A methionine in a loop, on which several of the binder's side chains converged, was the most distinctive residue of the site studied here. The target was a GlcG-related protein from Pseudomonadota, annotated under adenosylcobalamin biosynthesis, and the sequence used may be only one domain of it. The starting design was a helical minibinder of 78 residues.

Target sequence: MLKQSLKSLLVASGLVVAMAPVANAQSLTVDVPRLTLEVNNKIAMETIKACEAKGIPVSVTVVDRNGIIMVQMRDSMAPPVSLPISQKKAYTAVMFNANGSQLVSQAAGALPTLGEGLAFMAGSVTISAGGRLFGAVGVSGAPGGDIDEECAVAGVEAVQMDLEMM

Starting design: MDEFEIIMEEFEKFAEKKGGEVNSKEDLLEFVKEFSKKNPDSLYLIISFLEYYAITNPSKFDYNEIEEVKEEFLESQQ

Modelled complex:
């Protein structure tokens, strides 16, 4: 009875077989999850707070996986030029899928000469969970890029558990 | 005037005294020390200037050289 029903479905699926290869074949599209503005904003705010706890006014940029700005924040006393610098740090981190500190060794090579104004320096952290890259956060305004990056780490850590439990 | 415009103008004047360009870490360090003496409370502006300079002049200095300038400048401020 089940085998006859399955054989009848296969015969009827002779017409559906032209449709079934689409359902059973490789997908022609991919789903791309994106973080909400609220999550990106929390990362930026927690990053600012981490640097404020160190007594350091900074600028922060959070970008999506395409390097497009989601959030920018400048602490009131951060130099205005630190804002576009923070964007270049975030952009570089997401484009190379690496934290700024991991990119420093490439600063002397040919990559900076691509004419993009890329920032191969410490001070950015990728936002990743479950093997997916969602974006990056970049920071400028601390005396050292390692300090900028510590603040970015703290900002991402503030949401990391929630991202991993999605 | 914008603080960043001020440091850029002073840098251009300094570069003119050096023959039109700043090509050594020693000269860059000399500039930021001179600027700091003339402009109290300019620490963060100077750090942001050095980061900006590294991004816009990658053929002159690599980032390690800029970090060395930052470290030496910060030590000189103690």
């Amino acid at each position: 009875m089940l085998k006859q029903s399955l054989k009848s479905l296969l015969v009827a699926s002779g017409l559906v077989v032209a449709m079934a290869p689409v359902a059973n074949a490789q997908s022609l599209t991919v789903d791309v999850p994106r973080l909400t503005l609220e999550v990106n904003n929390k990362i930026a705010m927690e990053t600012i707070k981490a640097c404020e706890a160190k007594g350091i006014p900074v600028s922060v940029t959070v970008v999506d996986r395409n390097g497009i700005i989601m959030v920018q924040m400048r602490d009131s006393m951060a130099p205005p030029v630190s804002l576009p610098i923070s964007q270049k740090k975030a952009y570089t981190a997401v484009m190379f899928n690496a934290n700024g500190s991991q990119l420093v060794s490439q600063a002397a090579g040919a990559l900076p000469t691509l004419g993009e104004g890329l920032a191969f320096m410490a001070g950015s952290v990728t936002i990743s969970a479950g093997g997916r890259l969602f974006g990056a956060v970049g920071v400028s305004g601390a005396p050292g890029g390692d300090i900028d990056e510590e603040c970015a780490v703290a900002g991402v850590e503030a949401v990391q558990m929630d991202l991993e439990m999605m | 005037m914008d603080e960043f415009e001020i440091i850029m103008e002073e840098f251009e004047k300094f570069a003119e005294k050096k023959g039109g360009e700043v090509n050594s870490k020693e000269d860059l360090l000399e500039f930021v020390k001179e600027f700091s003496k003339k402009n109290p409370d300019s620490l963060y502006l100077i750090i942001s200037f050095l980061e900006y300079y590294a991004i816009t002049n990658p053929s002159k200095f690599d980032y390690n050289e800029i970090e060395e300038v930052k470290e030496e400048f910060l030590e000189s401020q103690q």

All structures were computed, and each effect was inferred by comparing how a structure prediction model scored the interfaces, with nothing measured. Each variant made one substitution in the binder and was compared with the working design, the best obtained up to that point.

## Variant 1: Y63->T

Y63->T, in helix 4 of the binder, was predicted to be harmless. The tyrosine had rested against target A107, F120 and the loop methionine, M121, and formed a hydrogen bond with the backbone of L118. The much smaller threonine still touched M121 and bonded to the backbone of F120 instead. This new bond may have compensated for the missing ring, but with no net gain the working design kept Y63.

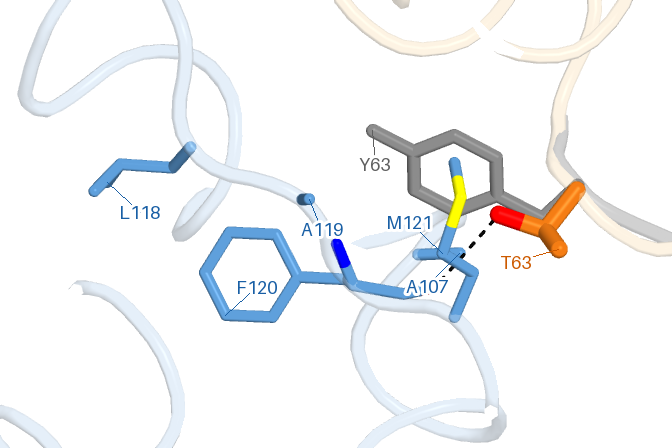
Binder Y63->T beside target A107, L118, A119, F120 and M121, with the old side chain in gray, the new one in orange and the target's residues in blue. Only one of the repeated predictions is pictured each time, with dashes for its possible hydrogen bonds; only those that persist from model to model count as bonds in the text.

## Variant 2: Y44->M

In binder helix 3, Y44->M left the ranking essentially unchanged. Tyrosine had lain against the target's loop prolines P79 and P143, whereas methionine retained P79 and exchanged P143 for G141 and A142. A long, flexible, nonpolar side chain apparently covered these loops about as well as the ring had. The substitution was not kept.

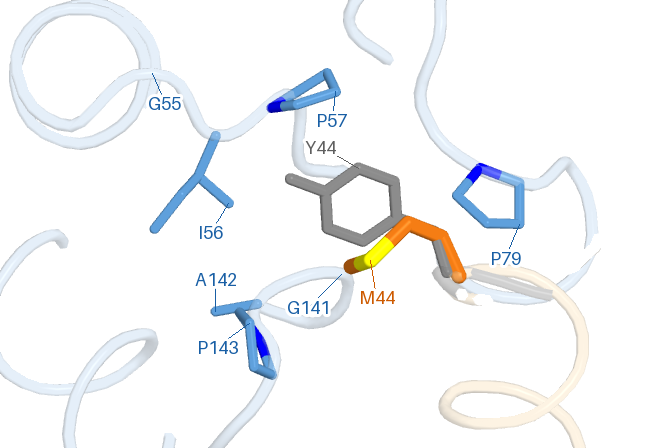
Binder Y44->M with target G55, I56, P57, P79, G141, A142 and P143.

## Variant 3: N64->L

The variant carrying N64->L, in binder helix 4, was neither superior nor inferior by the score. Asparagine only grazed target V104, and leucine did the same. A hydrophobic side chain pays off when it is buried against another surface, and this position probably lay too far out for that. N64 was retained.

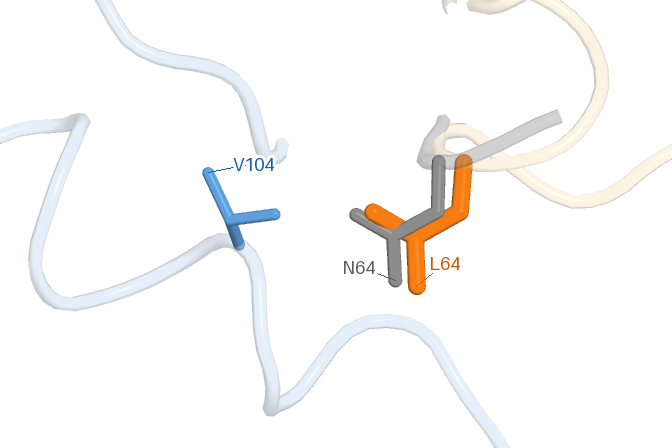
Binder N64->L near target V104.

## Variant 4: F4->A

F4->A, in binder helix 1, made the design less likely to bind, by the model. The phenylalanine had pressed against V81 in a target helix, a residue also contacted by binder Y52. With alanine in its place, the model could no longer position the binder with confidence. The ring may have been needed to cover the valine, to support the binder's own helices, or both. F4 stayed.

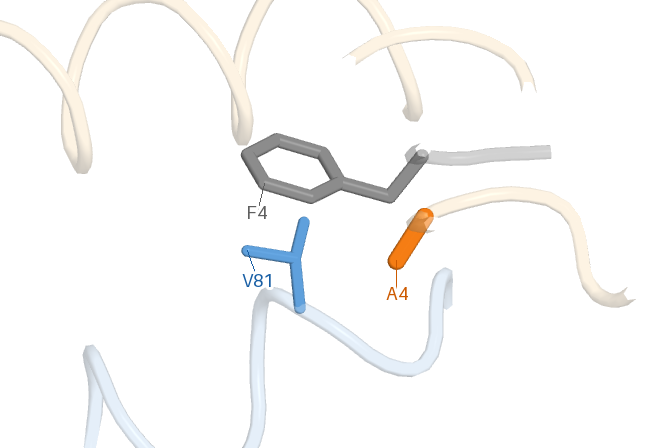
Binder F4->A next to target V81.

## Variant 5: E51->Q

E51->Q, in binder helix 3, was predicted to be harmful. The glutamate had formed a salt bridge with target K89 and a hydrogen bond with S140, while lying against I85 and M121. It also sat close to the like charge of target D148. The glutamine variant yielded no reliable arrangement of the complex. Because glutamine has nearly the same shape but no charge, the result suggested that attraction to K89 outweighed any repulsion from D148. The working design kept E51.

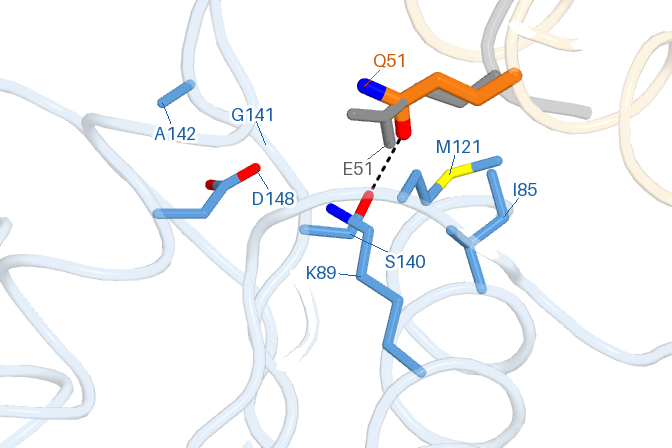
Binder E51->Q among target I85, K89, M121, S140, G141, A142 and D148.

## Variant 6: Y44->W

With Y44->W, the design ranked higher. Tryptophan preserved the tyrosine's contacts with target P79 and P143 and extended to I56 and P57 on another loop. Elsewhere, binder Y63 came to rest on target V104, and binder I55 lost touch with G117.

Proline rings stack well against aromatic faces, and the broader indole probably succeeded by spanning more of this nonpolar patch. Methionine had merely traded one part of the patch for another, whereas tryptophan added to it. This variant became the working design.

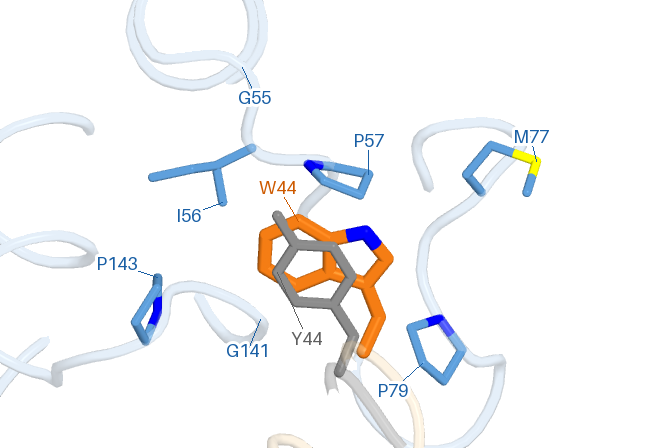
Binder Y44->W with target G55, I56, P57, M77, P79, G141 and P143.

## Variant 7: D62->S

D62->S, in the binder loop preceding helix 4, proved superior by the score. Although the aspartate had touched target A108 in the starting design, it had no consistent contact in the working design, and neither did the serine. The contacts therefore did not explain the gain. A change in the loop's shape or the removal of a negative charge from an acidic binder might have contributed. S62 was carried forward alongside W44.

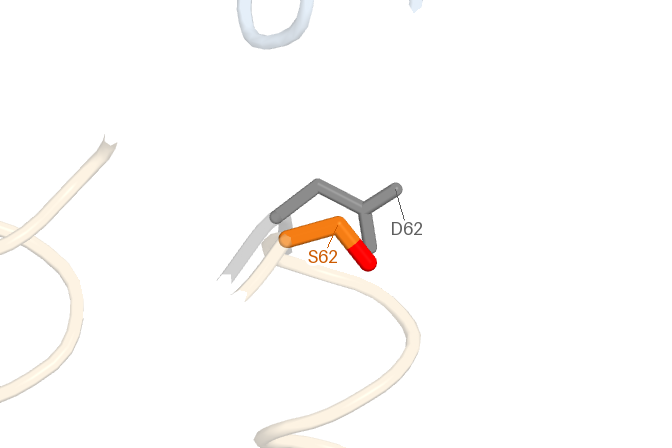
Binder D62->S, with no target residue close enough to be drawn.

## Variant 8: Y63->F

By the model, Y63->F left the binder far less likely to bind. In the working design, the tyrosine lay against target V104 and M121. Phenylalanine kept M121, left V104 and settled against A107, P112, A119 and F120, while binder I55 regained G117.

A wider set of contacts thus accompanied a much poorer outcome. Only a hydroxyl group had been removed, and the tolerated threonine had also carried one, which hinted that this position preferred some polarity. That inference was weak, since threonine had been tested in an earlier design and Y63 no longer showed a hydrogen bond to the target. The tyrosine was retained.

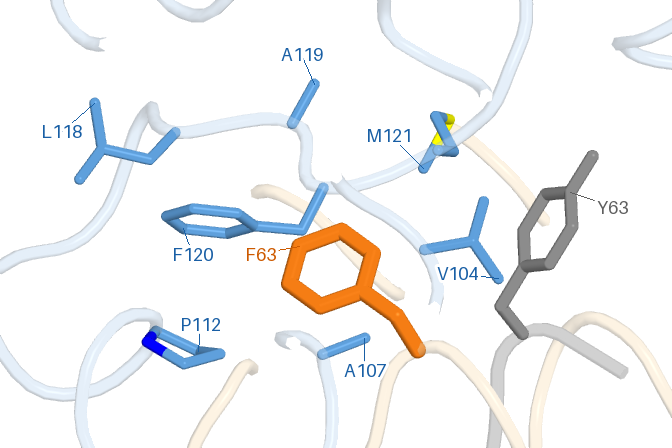
Binder Y63->F beside target V104, A107, P112, L118, A119, F120 and M121.

## Variant 9: E3->D

E3->D, near the start of binder helix 1, had no appreciable effect on the score. The glutamate had just brushed target P79 and P80, and the shorter aspartate made no lasting contact. With the charge conserved and so little packing at stake, the position appeared peripheral. The working design was unchanged.

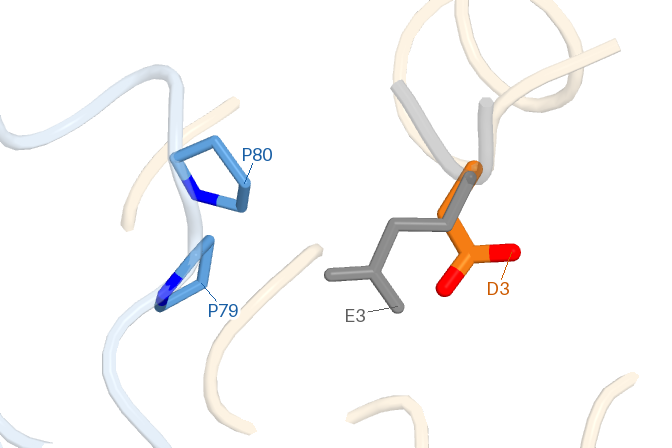
Binder E3->D near target P79 and P80.

## Variant 10: I55->L

The model predicted I55->L, in binder helix 3, to be helpful. Isoleucine had sat between I85 and K88 in a target helix and A119 and M121 in a target loop. Leucine kept K88, A119 and M121 but gave up I85, so added contacts could not account for the gain. Leucine branches farther from the backbone and generally suits a helix better, and either property might have improved the fit. L55 joined W44 and S62 in the working design.

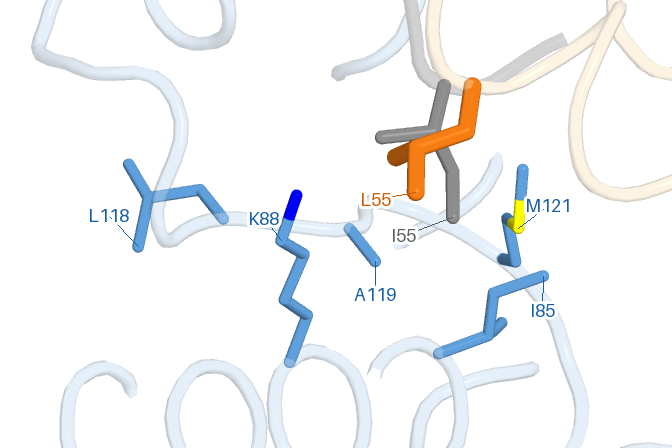
Binder I55->L among target I85, K88, L118, A119 and M121.

## Variant 11: E75->K

Reversing a charge in binder helix 4 with E75->K was predicted to be harmless. Neither glutamate nor lysine engaged the target in any sustained way. The indifference also suggested that simply making the binder less acidic was not enough to improve it. E75 was left in place.

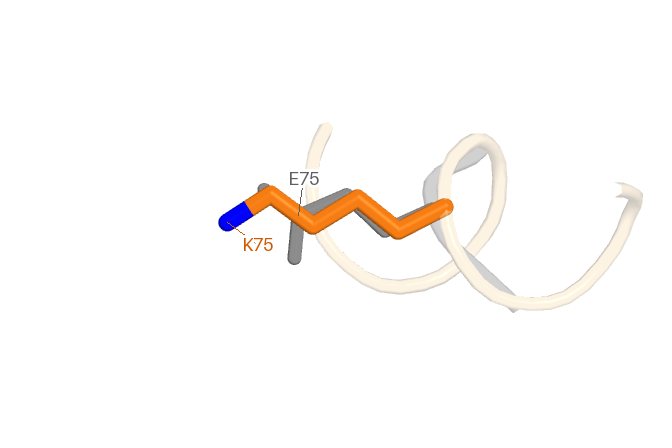
Binder E75->K, with no target residue near enough to be shown.

## Variant 12: L55->V

L55->V was inferior by the score. Valine still met target K88 and M121, but it lost the contact with A119 that both leucine and isoleucine had made. Being one carbon smaller, it probably could not fill the space between the target's helix and loop. It also restored the branching next to the backbone that leucine had removed. The working design kept L55.

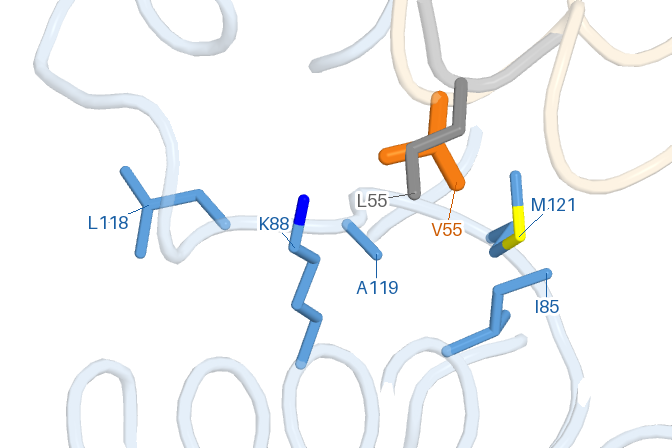
Binder L55->V among target I85, K88, L118, A119 and M121.

## Variant 13: W44->Q

The W44->Q variant ranked far lower. Of the tryptophan's packing against target I56, P57, P79 and P143, glutamine preserved only that with P79, although it formed hydrogen bonds to the backbones of P57 and G141.

The rest of the interface shifted too. Binder L55 picked up target I85, and binder Y63 moved from V104 to A107 and P112. Binder E67 lost its hydrogen bond to the backbone of G145, along with its proximity to the like charge of D146. Taken with the results for tyrosine, methionine and tryptophan, this implied that position 44 depended on nonpolar surface, for which backbone hydrogen bonds were a poor replacement. W44 stayed.

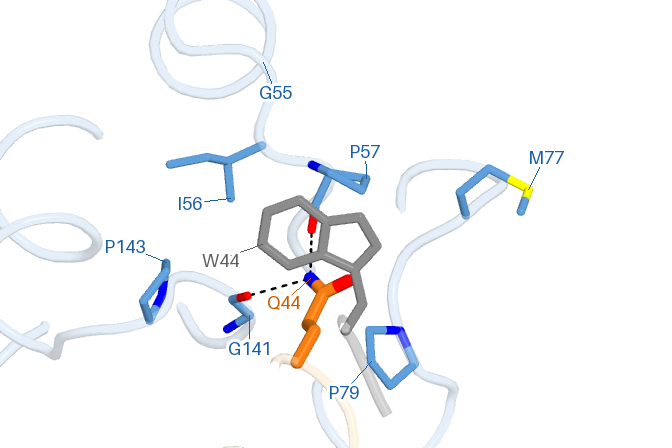
Binder W44->Q with target G55, I56, P57, M77, P79, G141 and P143.

## Variant 14: E3->D

Tested again, now in the presence of L55, E3->D ranked about level with the working design. Aspartate once more withdrew from the faint contact with target P79 and P80. Binder L55 also lost its contact with target K88, at no evident cost. The substitution was not adopted.

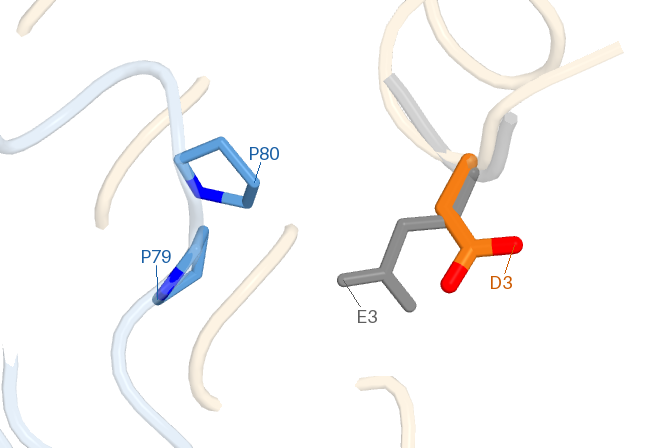
Binder E3->D beside target P79 and P80.

## Variant 15: E51->L

E51->L was predicted to be very harmful, and no dependable model of the complex emerged. Leucine might in principle have matched the glutamate's packing against target I85 and M121, but it could offer neither the salt bridge to K89 nor the hydrogen bond to S140. It fared worse than glutamine had in an earlier design, consistent with a site that needed both charge and polarity. E51 was retained.

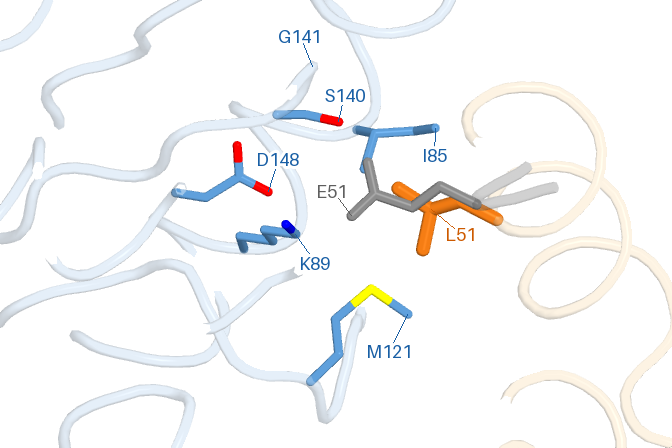
Binder E51->L among target I85, K89, M121, S140, G141 and D148.

## The resulting design and the preferences of the site

The best design combined Y44->W, D62->S and I55->L. It ranked far higher than the starting design, and its interface was predicted with confidence.

Final design: MDEFEIIMEEFEKFAEKKGGEVNSKEDLLEFVKEFSKKNPDSLWLIISFLEYYALTNPSKFSYNEIEEVKEEFLESQQ

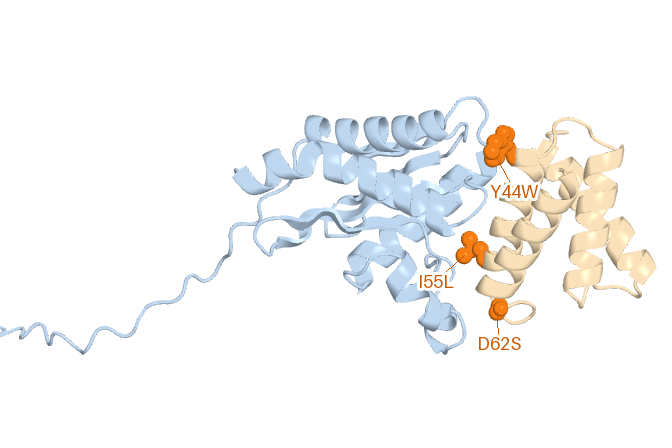
The whole final complex, with the target in pale blue, the binder in pale orange and the side chains that differ from the start as orange spheres.

Binder helix 3 carried most of the modelled interface. The predictions favored a glutamate at position 51, paired with target K89 and S140, and a large aromatic residue at position 44, preferably tryptophan, spread over I56, P57, P79 and P143. At position 55 they favored leucine, reaching A119 and M121. Outside this helix they favored phenylalanine at position 4 against V81, tyrosine at position 63 against V104 and M121, and, for reasons that remained unclear, serine at position 62.

Other modelled contacts went untested: binder I47 and L74 on target P143, S48 on P79, Y52 on V81, and E67 with the backbone of G145. Binder positions 3, 64 and 75 tolerated the changes tried and offered no gain. The predictions argued against removing the charge at position 51, placing a polar amide at 44, shrinking the side chain at 4 or 55, and replacing Y63 with phenylalanine.